Researcher: The surface our nanobody covers combines a helical stretch, rich in phenylalanine and leucine, with nearby strands and loops. It belongs to an archaeal Lrp/AsnC family transcriptional regulator.

The target sequence is: MARGFVLIDVEPGKEMEAFRGFKRVKGVVEATPLLGDIDFLLIVEAETANDIAKIVINHIRKVVGVVSTKTLVEDEFLKHFEDLI

The starting nanobody is: QVQLQQSGGGLVQAGGSLRLSCAASGRTSSILPVGWFRQAPGKEREFVGGIFWSDGTTTYADSVRGRFTISRDDAKATVYLQMNSLKPEDTAVYYCATLLILTVGLLRQLYLIWGQGTQVTVSS

In silico complex, binder last:
């Protein structure tokens, strides 16, 4: 199993629809709406890091309202969380 | 307000050991990662190692792997950095940091919180 953290910006006004969209994506184990520069933090689990990337590209990025995503796999998140906000 | 309180630094001879502590006060149920960082004089701050609060998963920088160990005590909301086989190159100010989600009323926010720093000096 691999774990990834996906930081998401959403078009203003689309937050609720995006939130519902994220909850429908297989592999998204948590979706947390946030205030500030980042609109959502998603936790994604899959068999491999490549599978996480596929989920992001093929499903998460296609959720209505998604403007941008940044994906940090587990090790990268621990190394770089100081730079995220 | 959440604060990180550090302790445990000091002066030690090469080959020795120290344990640093990083204790969180306030709302601790929202802690995501805890990371250890260090900054030597004239150098940029660098990652040492980190731990996810939820499951205790750890990652270490290559320069400390095998010598440093991170652990947690959930009851005390404390993370430890056990430093073994210390080298003069490990001399630095060590900082812990965390990213946490705080609920303020009906809203959620991410906060990056730093500890105050602890000097570690390793003499040859």
């Amino acid at each position: 199993m691999a774990r990834g953290f996906v930081l998401i910006d959403v078009e203003p006004g689309k937050e609720m629809e995006a939130f519902r969209g994220f909850k429908r994506v297989k592999g998204v184990v948590e979706a947390t709406p946030l205030l500030g520069d980042i609109d959502f933090l998603l936790i994604v689990e899959a068999e491999t890091a490549n599978d996480i990337a596929k989920i992001v590209i093929n499903h998460i990025r296609k959720v209505v309202g998604v403007v941008s995503t940044k994906t940090l796999v587990e090790d990268e998140f621990l190394k770089h969380f100081e730079d995220l906000i | 307000q959440v604060q990180l309180q550090q302790s445990g630094g000091g002066l030690v001879q090469a080959g020795g050991s120290l344990r640093l502590s990083c204790a969180a006060s306030g709302r601790t149920s929202s802690i995501l990662p805890v990371g250890w960082f260090r900054q030597a004089p004239g150098k940029e701050r660098e990652f040492v190692g980190g731990i996810f609060w939820s499951d205790g998963t750890t990652t270490y920088a290559d320069s400390v792997r095998g010598r440093f160990t991170i652990s947690r005590d959930d009851a005390k909301a404390t993370v430890y950095l056990q430093m073994n086989s210390l080298k003069p190159e490990d001399t630095a100010v060590y900082y812990c940091a965390t990213l946490l989600i705080l609920t303020v009323g009906l809203l959620r926010q991410l906060y990056l919180i730093w500890g105050q720093g602890t000097q570690v000096t390793v003499s040859s």

Numbering runs sequentially along each chain, without antibody conventions. Mutations are always in the binder.

Modeller: All structures and binding outcomes here come from computed models, not measurements. Initially, the binder's CDRs and framework lie against the target's helical Phe77, Leu78 and Phe81, with salt bridges to target Arg3 and Glu82.

Researcher: CDR3 Leu107 rests against target Leu35. Does p.Leu107Gly cost us any binding?

Modeller: No, it gains predicted binding and becomes the working design. Glycine only grazes Leu35, and binder Thr57 loosens from target Glu74. These contacts don't explain the gain; loop flexibility might.

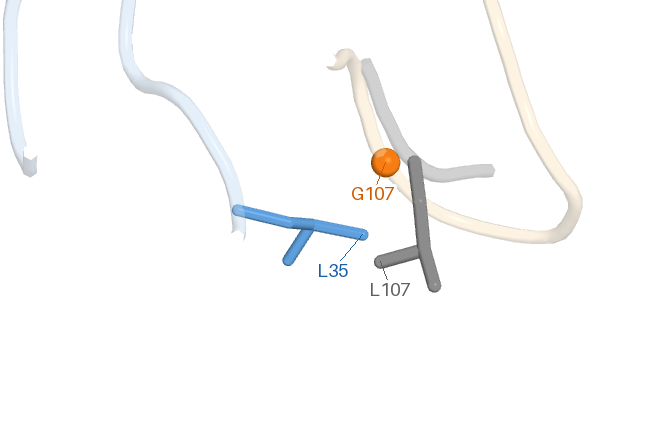
The p.Leu107Gly site beside target Leu35, with the old side chain gray, the new orange and target residues blue. These views use one predicted model apiece and draw its polar contacts as dashes; the description keeps to bonds found in a majority of the models.

Researcher: In CDR2, Phe52 contacts target Arg3, Phe5, Glu74, Phe77 and Leu78, and Ile51 brushes Leu78. CDR3 Thr98 brushes target Phe81. What is the net effect of p.Ile51Leu, p.Phe52Asn and p.Thr98Tyr?

Modeller: A large predicted loss, with no reliable binding arrangement. Polar asparagine probably suits that largely hydrophobic patch poorly, though no mutation is isolated.

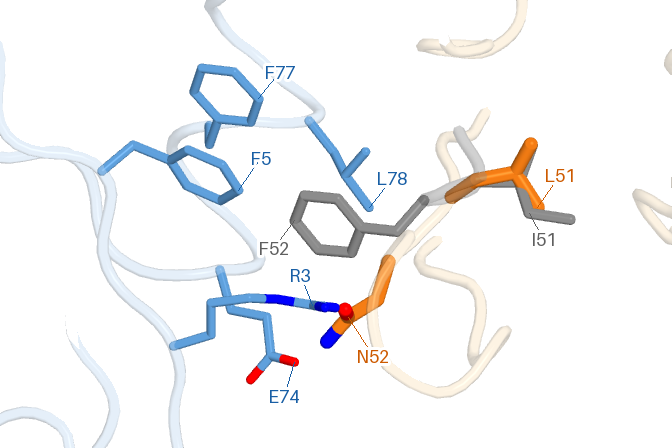
Mutations p.Phe52Asn and p.Ile51Leu, overlaid on the earlier pose, with target Arg3, Phe5, Glu74, Phe77 and Leu78.

Researcher: CDR3 Leu99 sits against target Phe77, Phe81 and Ile85, while binder Thr57 and Thr98 make glancing contacts. With p.Thr57Trp, p.Thr98Ala and p.Leu99Asp, is binding less or more avid?

Modeller: Much less avid in the prediction, and the complex is uncertain. Burying aspartate's charge among hydrophobic residues is one plausible cause.

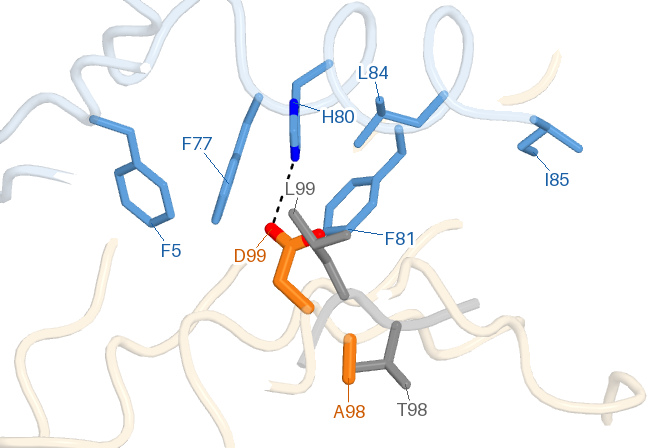
Mutations p.Leu99Asp and p.Thr98Ala near target Phe77, Phe81 and Ile85.

Researcher: CDR3 Leu112 nestles against target Phe81, Glu82 and Ile85. Does p.Leu112Phe cost anything?

Modeller: Yes, predicted binding falls sharply, without a dependable pose. Phenylalanine is also hydrophobic, so its size or flat shape is the likely problem.

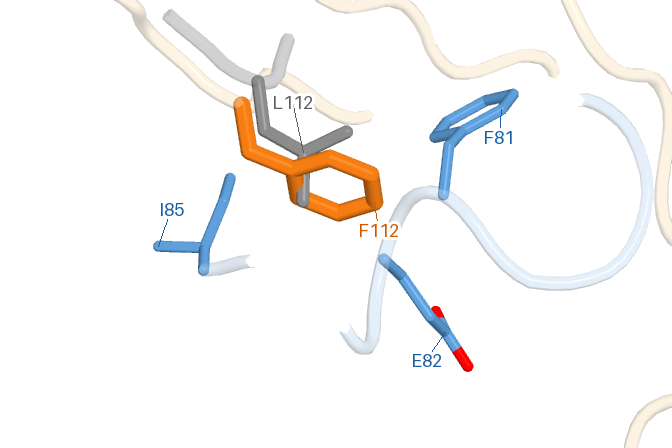
Mutation p.Leu112Phe beside target Phe81, Glu82 and Ile85.

Researcher: CDR1 Pro33 touches target Phe77 and Phe81. What is the net effect of p.Pro33Ala with p.Leu112Ala, at that same leucine?

Modeller: A large computed loss, leaving the binder's placement unclear. Both mutations trim side chains around target Phe81, perhaps leaving gaps, but their effects can't be separated.

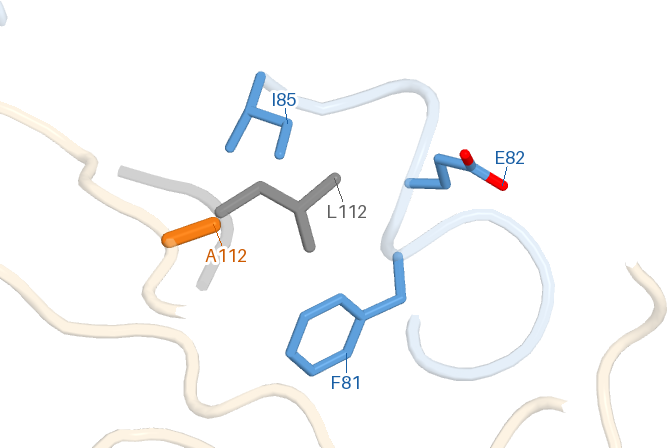
Mutation p.Leu112Ala beside target Phe81, Glu82 and Ile85.

Researcher: Take Pro33 again, and Phe52 on the patch around target Phe5 and Phe77. Does the p.Pro33Val, p.Phe52Leu variant bind less or more avidly?

Modeller: More avidly, by prediction, and it becomes the working design. Val33 adds target Leu78 to proline's contacts, while Leu52 keeps Phe5, Glu74 and Phe77 but releases Arg3 and Leu78. Binder Thr59 hydrogen-bonds to target Asp75 and reaches Lys79. Valine may fit the helix better, though credit belongs to the pair.

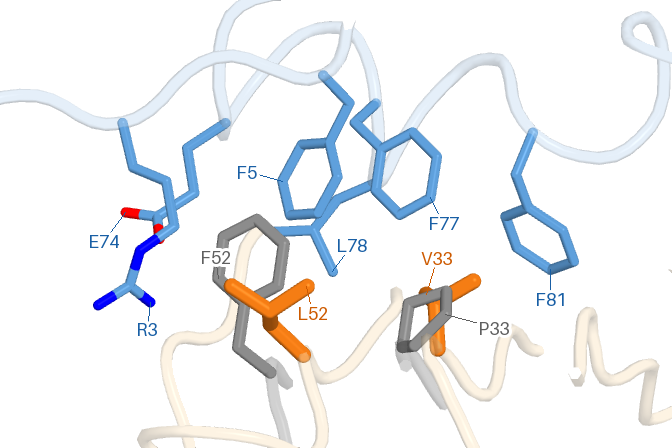
Mutations p.Phe52Leu and p.Pro33Val with target Phe5, Phe77, Leu78 and Phe81.

Researcher: Besides that CDR2 Thr59, binder Ala97 and Leu99 both touch target Phe81. Do p.Thr59Ile, p.Ala97Gly and p.Leu99Pro cost us binding?

Modeller: Yes, heavily in the model, which finds no convincing complex. Isoleucine lacks the hydrogen-bonding hydroxyl, glycine removes packing and proline constrains the backbone; any could matter.

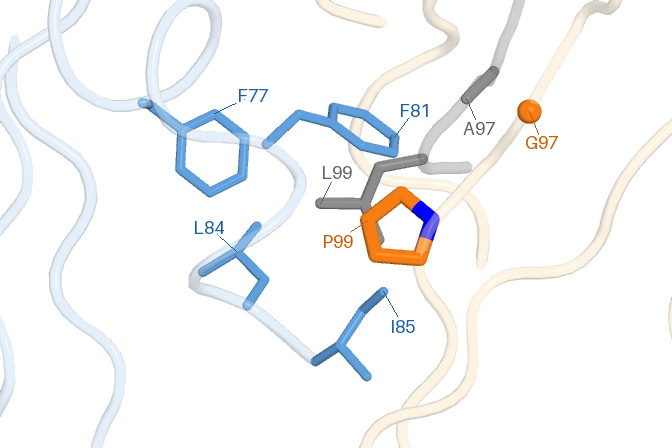
Mutations p.Leu99Pro and p.Ala97Gly near target Phe77, Phe81 and Ile85.

Researcher: Binder Val33 meets target Phe77, Leu78 and Phe81. In CDR3, Gly107 skims target Leu35 and Gln109 leans on it. What is the net effect of p.Val33Phe, p.Gly107Phe and p.Gln109Met?

Modeller: A large predicted loss, with no settled pose. The added rings may crowd the interface, though none is tested alone.

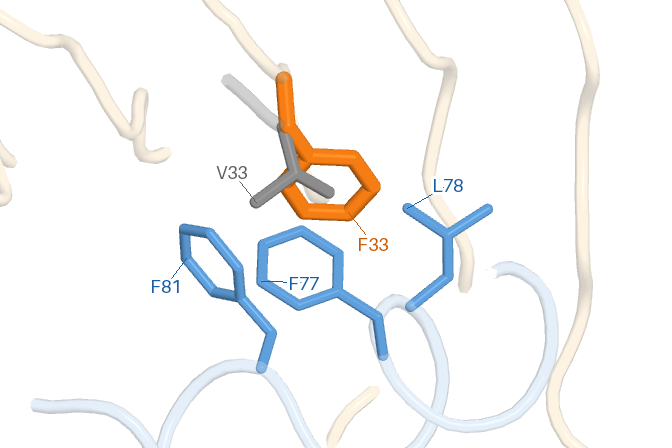
Mutation p.Val33Phe beside target Phe77, Leu78 and Phe81.

Researcher: Binder Leu52 contacts target Phe5, Glu74 and Phe77, and CDR3 Ile101 grazes target Leu41. Are p.Leu52Phe and p.Ile101Phe together less or more avid?

Modeller: Much less avid, as modelled. Yet Phe52 regains target Leu78, and Phe101 reaches target Thr32, so contacts don't explain it. Earlier designs accommodate Phe52, which casts suspicion on Phe101 without proving anything.

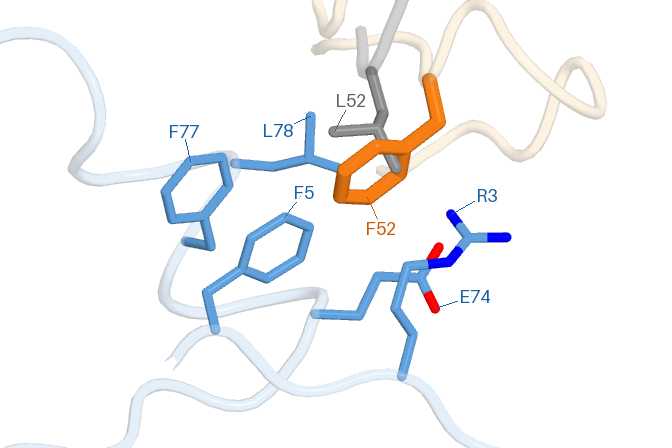
Mutation p.Leu52Phe with target Arg3, Phe5, Glu74, Phe77 and Leu78.

Researcher: Binder Val33 is on the helix, Ile101 near target Leu41 and Gln109 on target Leu35. Do p.Val33Ala, p.Ile101Leu and p.Gln109Glu cost anything?

Modeller: Yes, much predicted binding is lost. Ala33 retains only target Phe81, Leu101 brushes target Thr32 and Leu34, and Glu109 stays on Leu35. Binder Thr59 also leaves target Lys79. Thinner helix packing probably contributes.

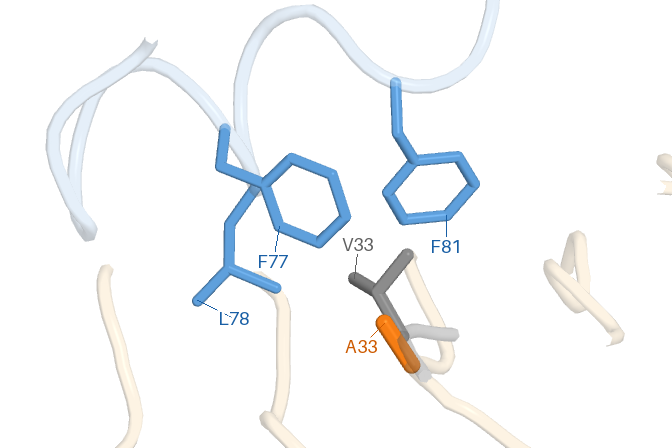
Mutation p.Val33Ala beside target Phe77, Leu78 and Phe81.

Researcher: What is the net effect of p.Leu99Tyr alone, replacing the leucine against target Phe77, Phe81 and Ile85?

Modeller: A large predicted loss, with no trustworthy pose. Alongside the aspartate and proline variants, this suggests the site needs leucine's shape and nonpolar character.

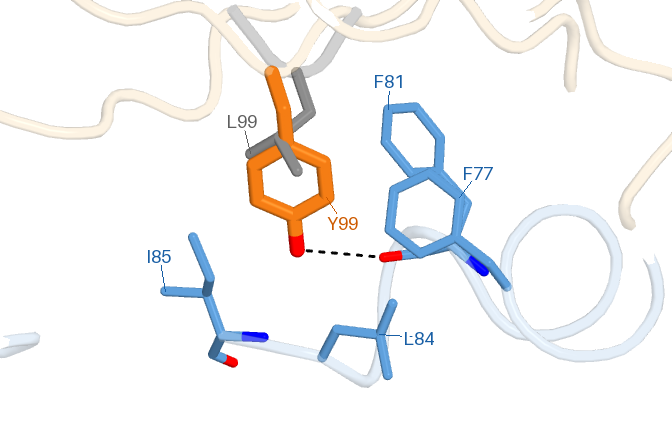
Mutation p.Leu99Tyr near target Phe77, Phe81 and Ile85.

Researcher: And p.Leu112Trp, at the leucine touching target Phe81, Glu82 and Ile85: less or more avid?

Modeller: Far less avid by computation, and the docking is unresolved. Given the phenylalanine and alanine variants too, this space seems closely matched to leucine.

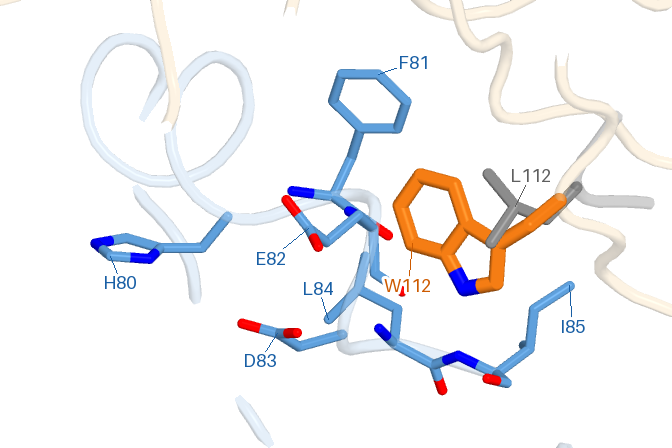
Mutation p.Leu112Trp, overlaid on the earlier pose, with target Phe81, Glu82 and Ile85.

Researcher: In CDR1, Leu32 skims target Leu41 and Phe77, and Gly35 skims Phe81. Binder Leu52 lies on the Phe5 patch. Do p.Leu32Asn, p.Gly35Pro and p.Leu52Gln cost binding?

Modeller: Yes, the predicted loss is large, with no credible complex. Glutamine at 52 echoes the asparagine variant, but polar Asn32 or rigid Pro35 could also be responsible.

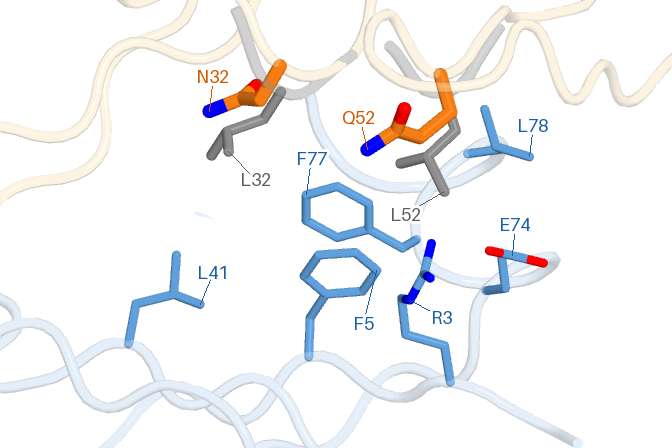
Mutations p.Leu52Gln and p.Leu32Asn, overlaid on the earlier pose, with target Phe5, Leu41 and Phe77.

Researcher: CDR2 Asp55 forms a salt bridge with target Arg3, although acidic Glu74 is close. What is the net effect of p.Asp55Tyr with p.Gly35Trp, beside target Phe81?

Modeller: A large modelled loss, and the pose becomes uncertain. Tyrosine cannot form that bridge, and tryptophan may not fit; either could suffice.

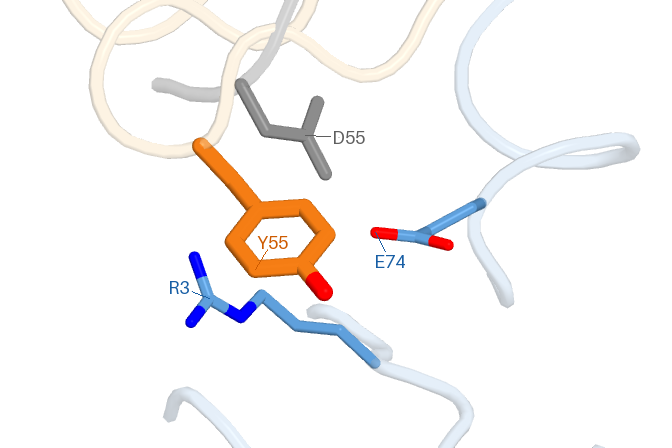
Mutation p.Asp55Tyr near target Arg3 and Glu74.

Researcher: CDR3 Arg108 touches target Thr32 and makes a backbone-to-backbone hydrogen bond with target Leu35. Is p.Arg108Lys less or more avid?

Modeller: About equally avid in the prediction, so Arg108 stays. The Thr32 contact goes, as does binder Gln109's packing on Leu35. The backbone bond survives and probably matters more than the side chain.

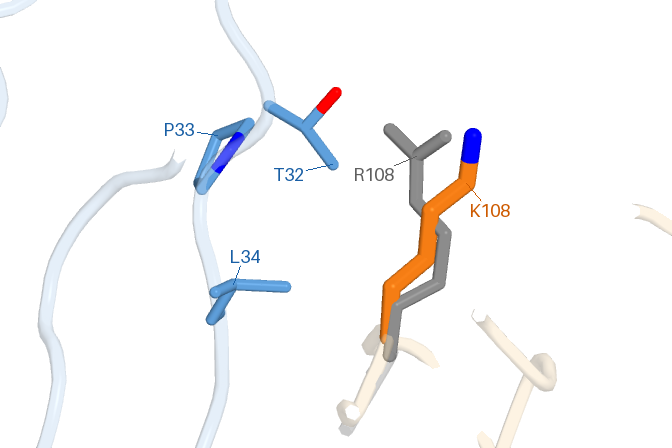
Mutation p.Arg108Lys near target Thr32, Pro33 and Leu34.

Researcher: Binder Leu52 covers the Phe5 patch, CDR2 Ser54 hydrogen-bonds to target Arg3, and CDR3 Leu102 has no consistent contact. Do p.Leu52Phe, p.Ser54Asp and p.Leu102Glu cost anything?

Modeller: No, the variant gains predicted binding and becomes the working design. Phe52 recovers target Arg3 and Leu78, and Asp54 forms a salt bridge with Arg3. Glu102 still lacks a consistent contact, and binder Gln109 slips off target Leu35. Charge pairing plausibly helps, but isn't isolated.

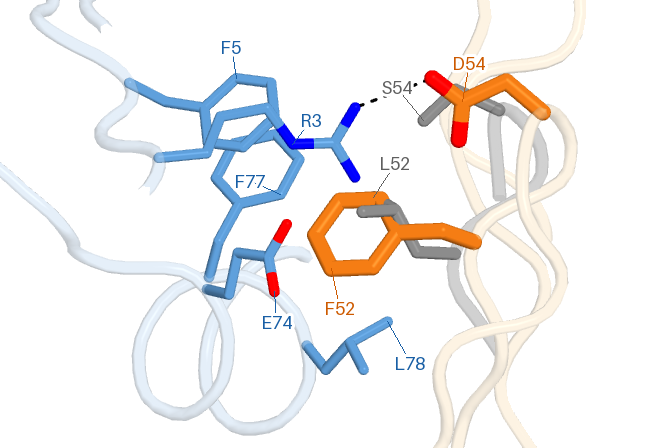
Mutations p.Leu52Phe and p.Ser54Asp with target Arg3, Phe5, Phe77 and Leu78.

Researcher: Binder Asp54 now pairs with target Arg3, and Thr57 grazes target Glu74 and Leu78. What is the net effect of p.Asp54Gln and p.Thr57Asn?

Modeller: A net loss in predicted binding. Gln54 makes no lasting contact, Asn57 only brushes the target, and binder Phe52 loses packing on Glu74, Phe77 and Leu78. The bridge may help seat CDR2, though Asn57 could share responsibility.

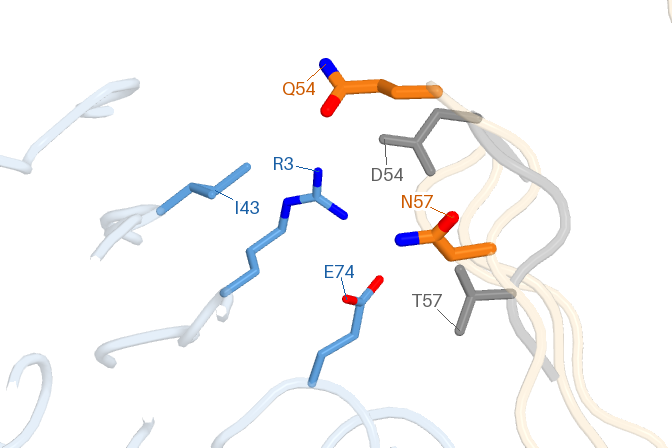
Mutations p.Thr57Asn and p.Asp54Gln near target Arg3 and Glu74.

Researcher: With p.Val33Ile, replacing the valine against target Phe77, Leu78 and Phe81, is binding less or more avid?

Modeller: Less avid, the model predicts. Isoleucine touches the same residues, so contacts don't explain it; its extra carbon may fit awkwardly.

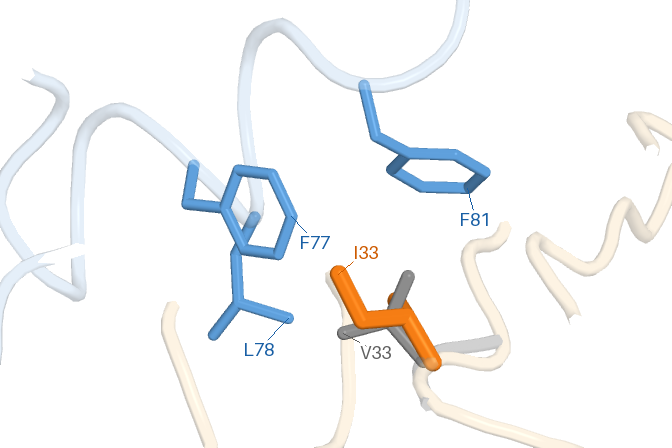
Mutation p.Val33Ile beside target Phe77, Leu78 and Phe81.

Researcher: Binder Gly35 makes only slight contact with target Phe81. Does p.Gly35Lys cost binding?

Modeller: Yes, predicted binding drops steeply, with no reliable pose. As the proline and tryptophan variants also suggest, there may be little room for a side chain here.

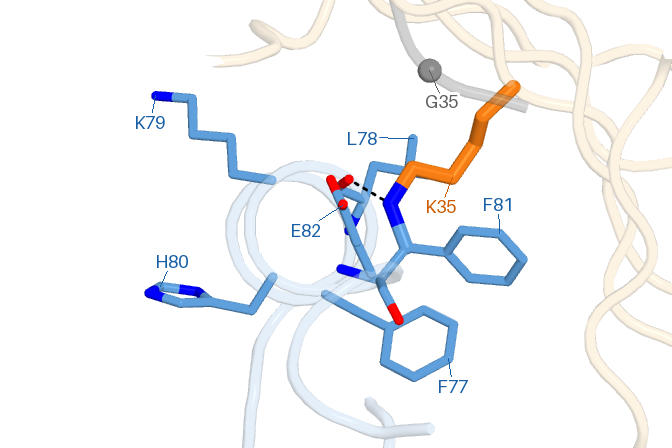
Mutation p.Gly35Lys near target Phe77, Leu78 and Phe81.

Researcher: Which design is best overall?

Modeller: The one carrying p.Pro33Val, p.Ser54Asp, p.Leu102Glu and p.Leu107Gly, with Phe52 restored. Its interface is confidently modelled, and its predicted binding far exceeds the starting design's.

Its sequence is: QVQLQQSGGGLVQAGGSLRLSCAASGRTSSILVVGWFRQAPGKEREFVGGIFWDDGTTTYADSVRGRFTISRDDAKATVYLQMNSLKPEDTAVYYCATLLIETVGLGRQLYLIWGQGTQVTVSS

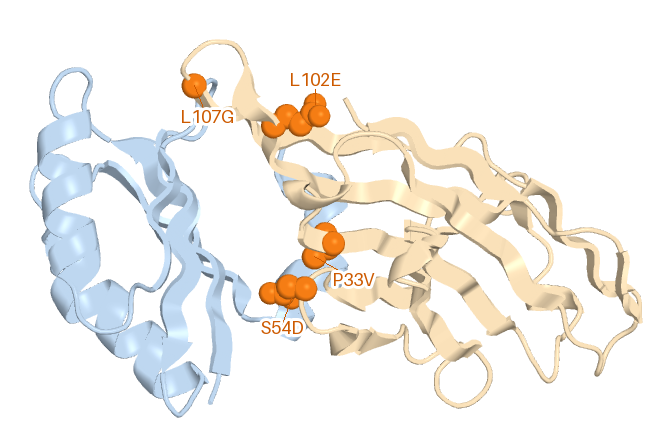
The final complex, target pale blue and binder pale orange, with side chains that differ from the start as orange spheres.

Researcher: What does this target want from a binder?

Modeller: The predictions favor closely fitted hydrophobic side chains around target Phe77, Leu78 and Phe81: valine at binder position 33, leucines at 99 and 112, and phenylalanine or leucine at 52. Framework Phe37, Phe47 and Trp114 extend the packing, and framework Arg45 pairs with target Glu82, though these are never varied.

At the edges, they favor binder aspartates at 54 and 55 facing target Arg3, glycine at 107, and a backbone hydrogen bond from position 108 to target Leu35. They disfavor aromatics at 99 or 112, extra bulk at 33 and replacement of Gly35. Less certainly, since these changes come in combinations, they disfavor polar residues at 52 and alanine at 33 or 112.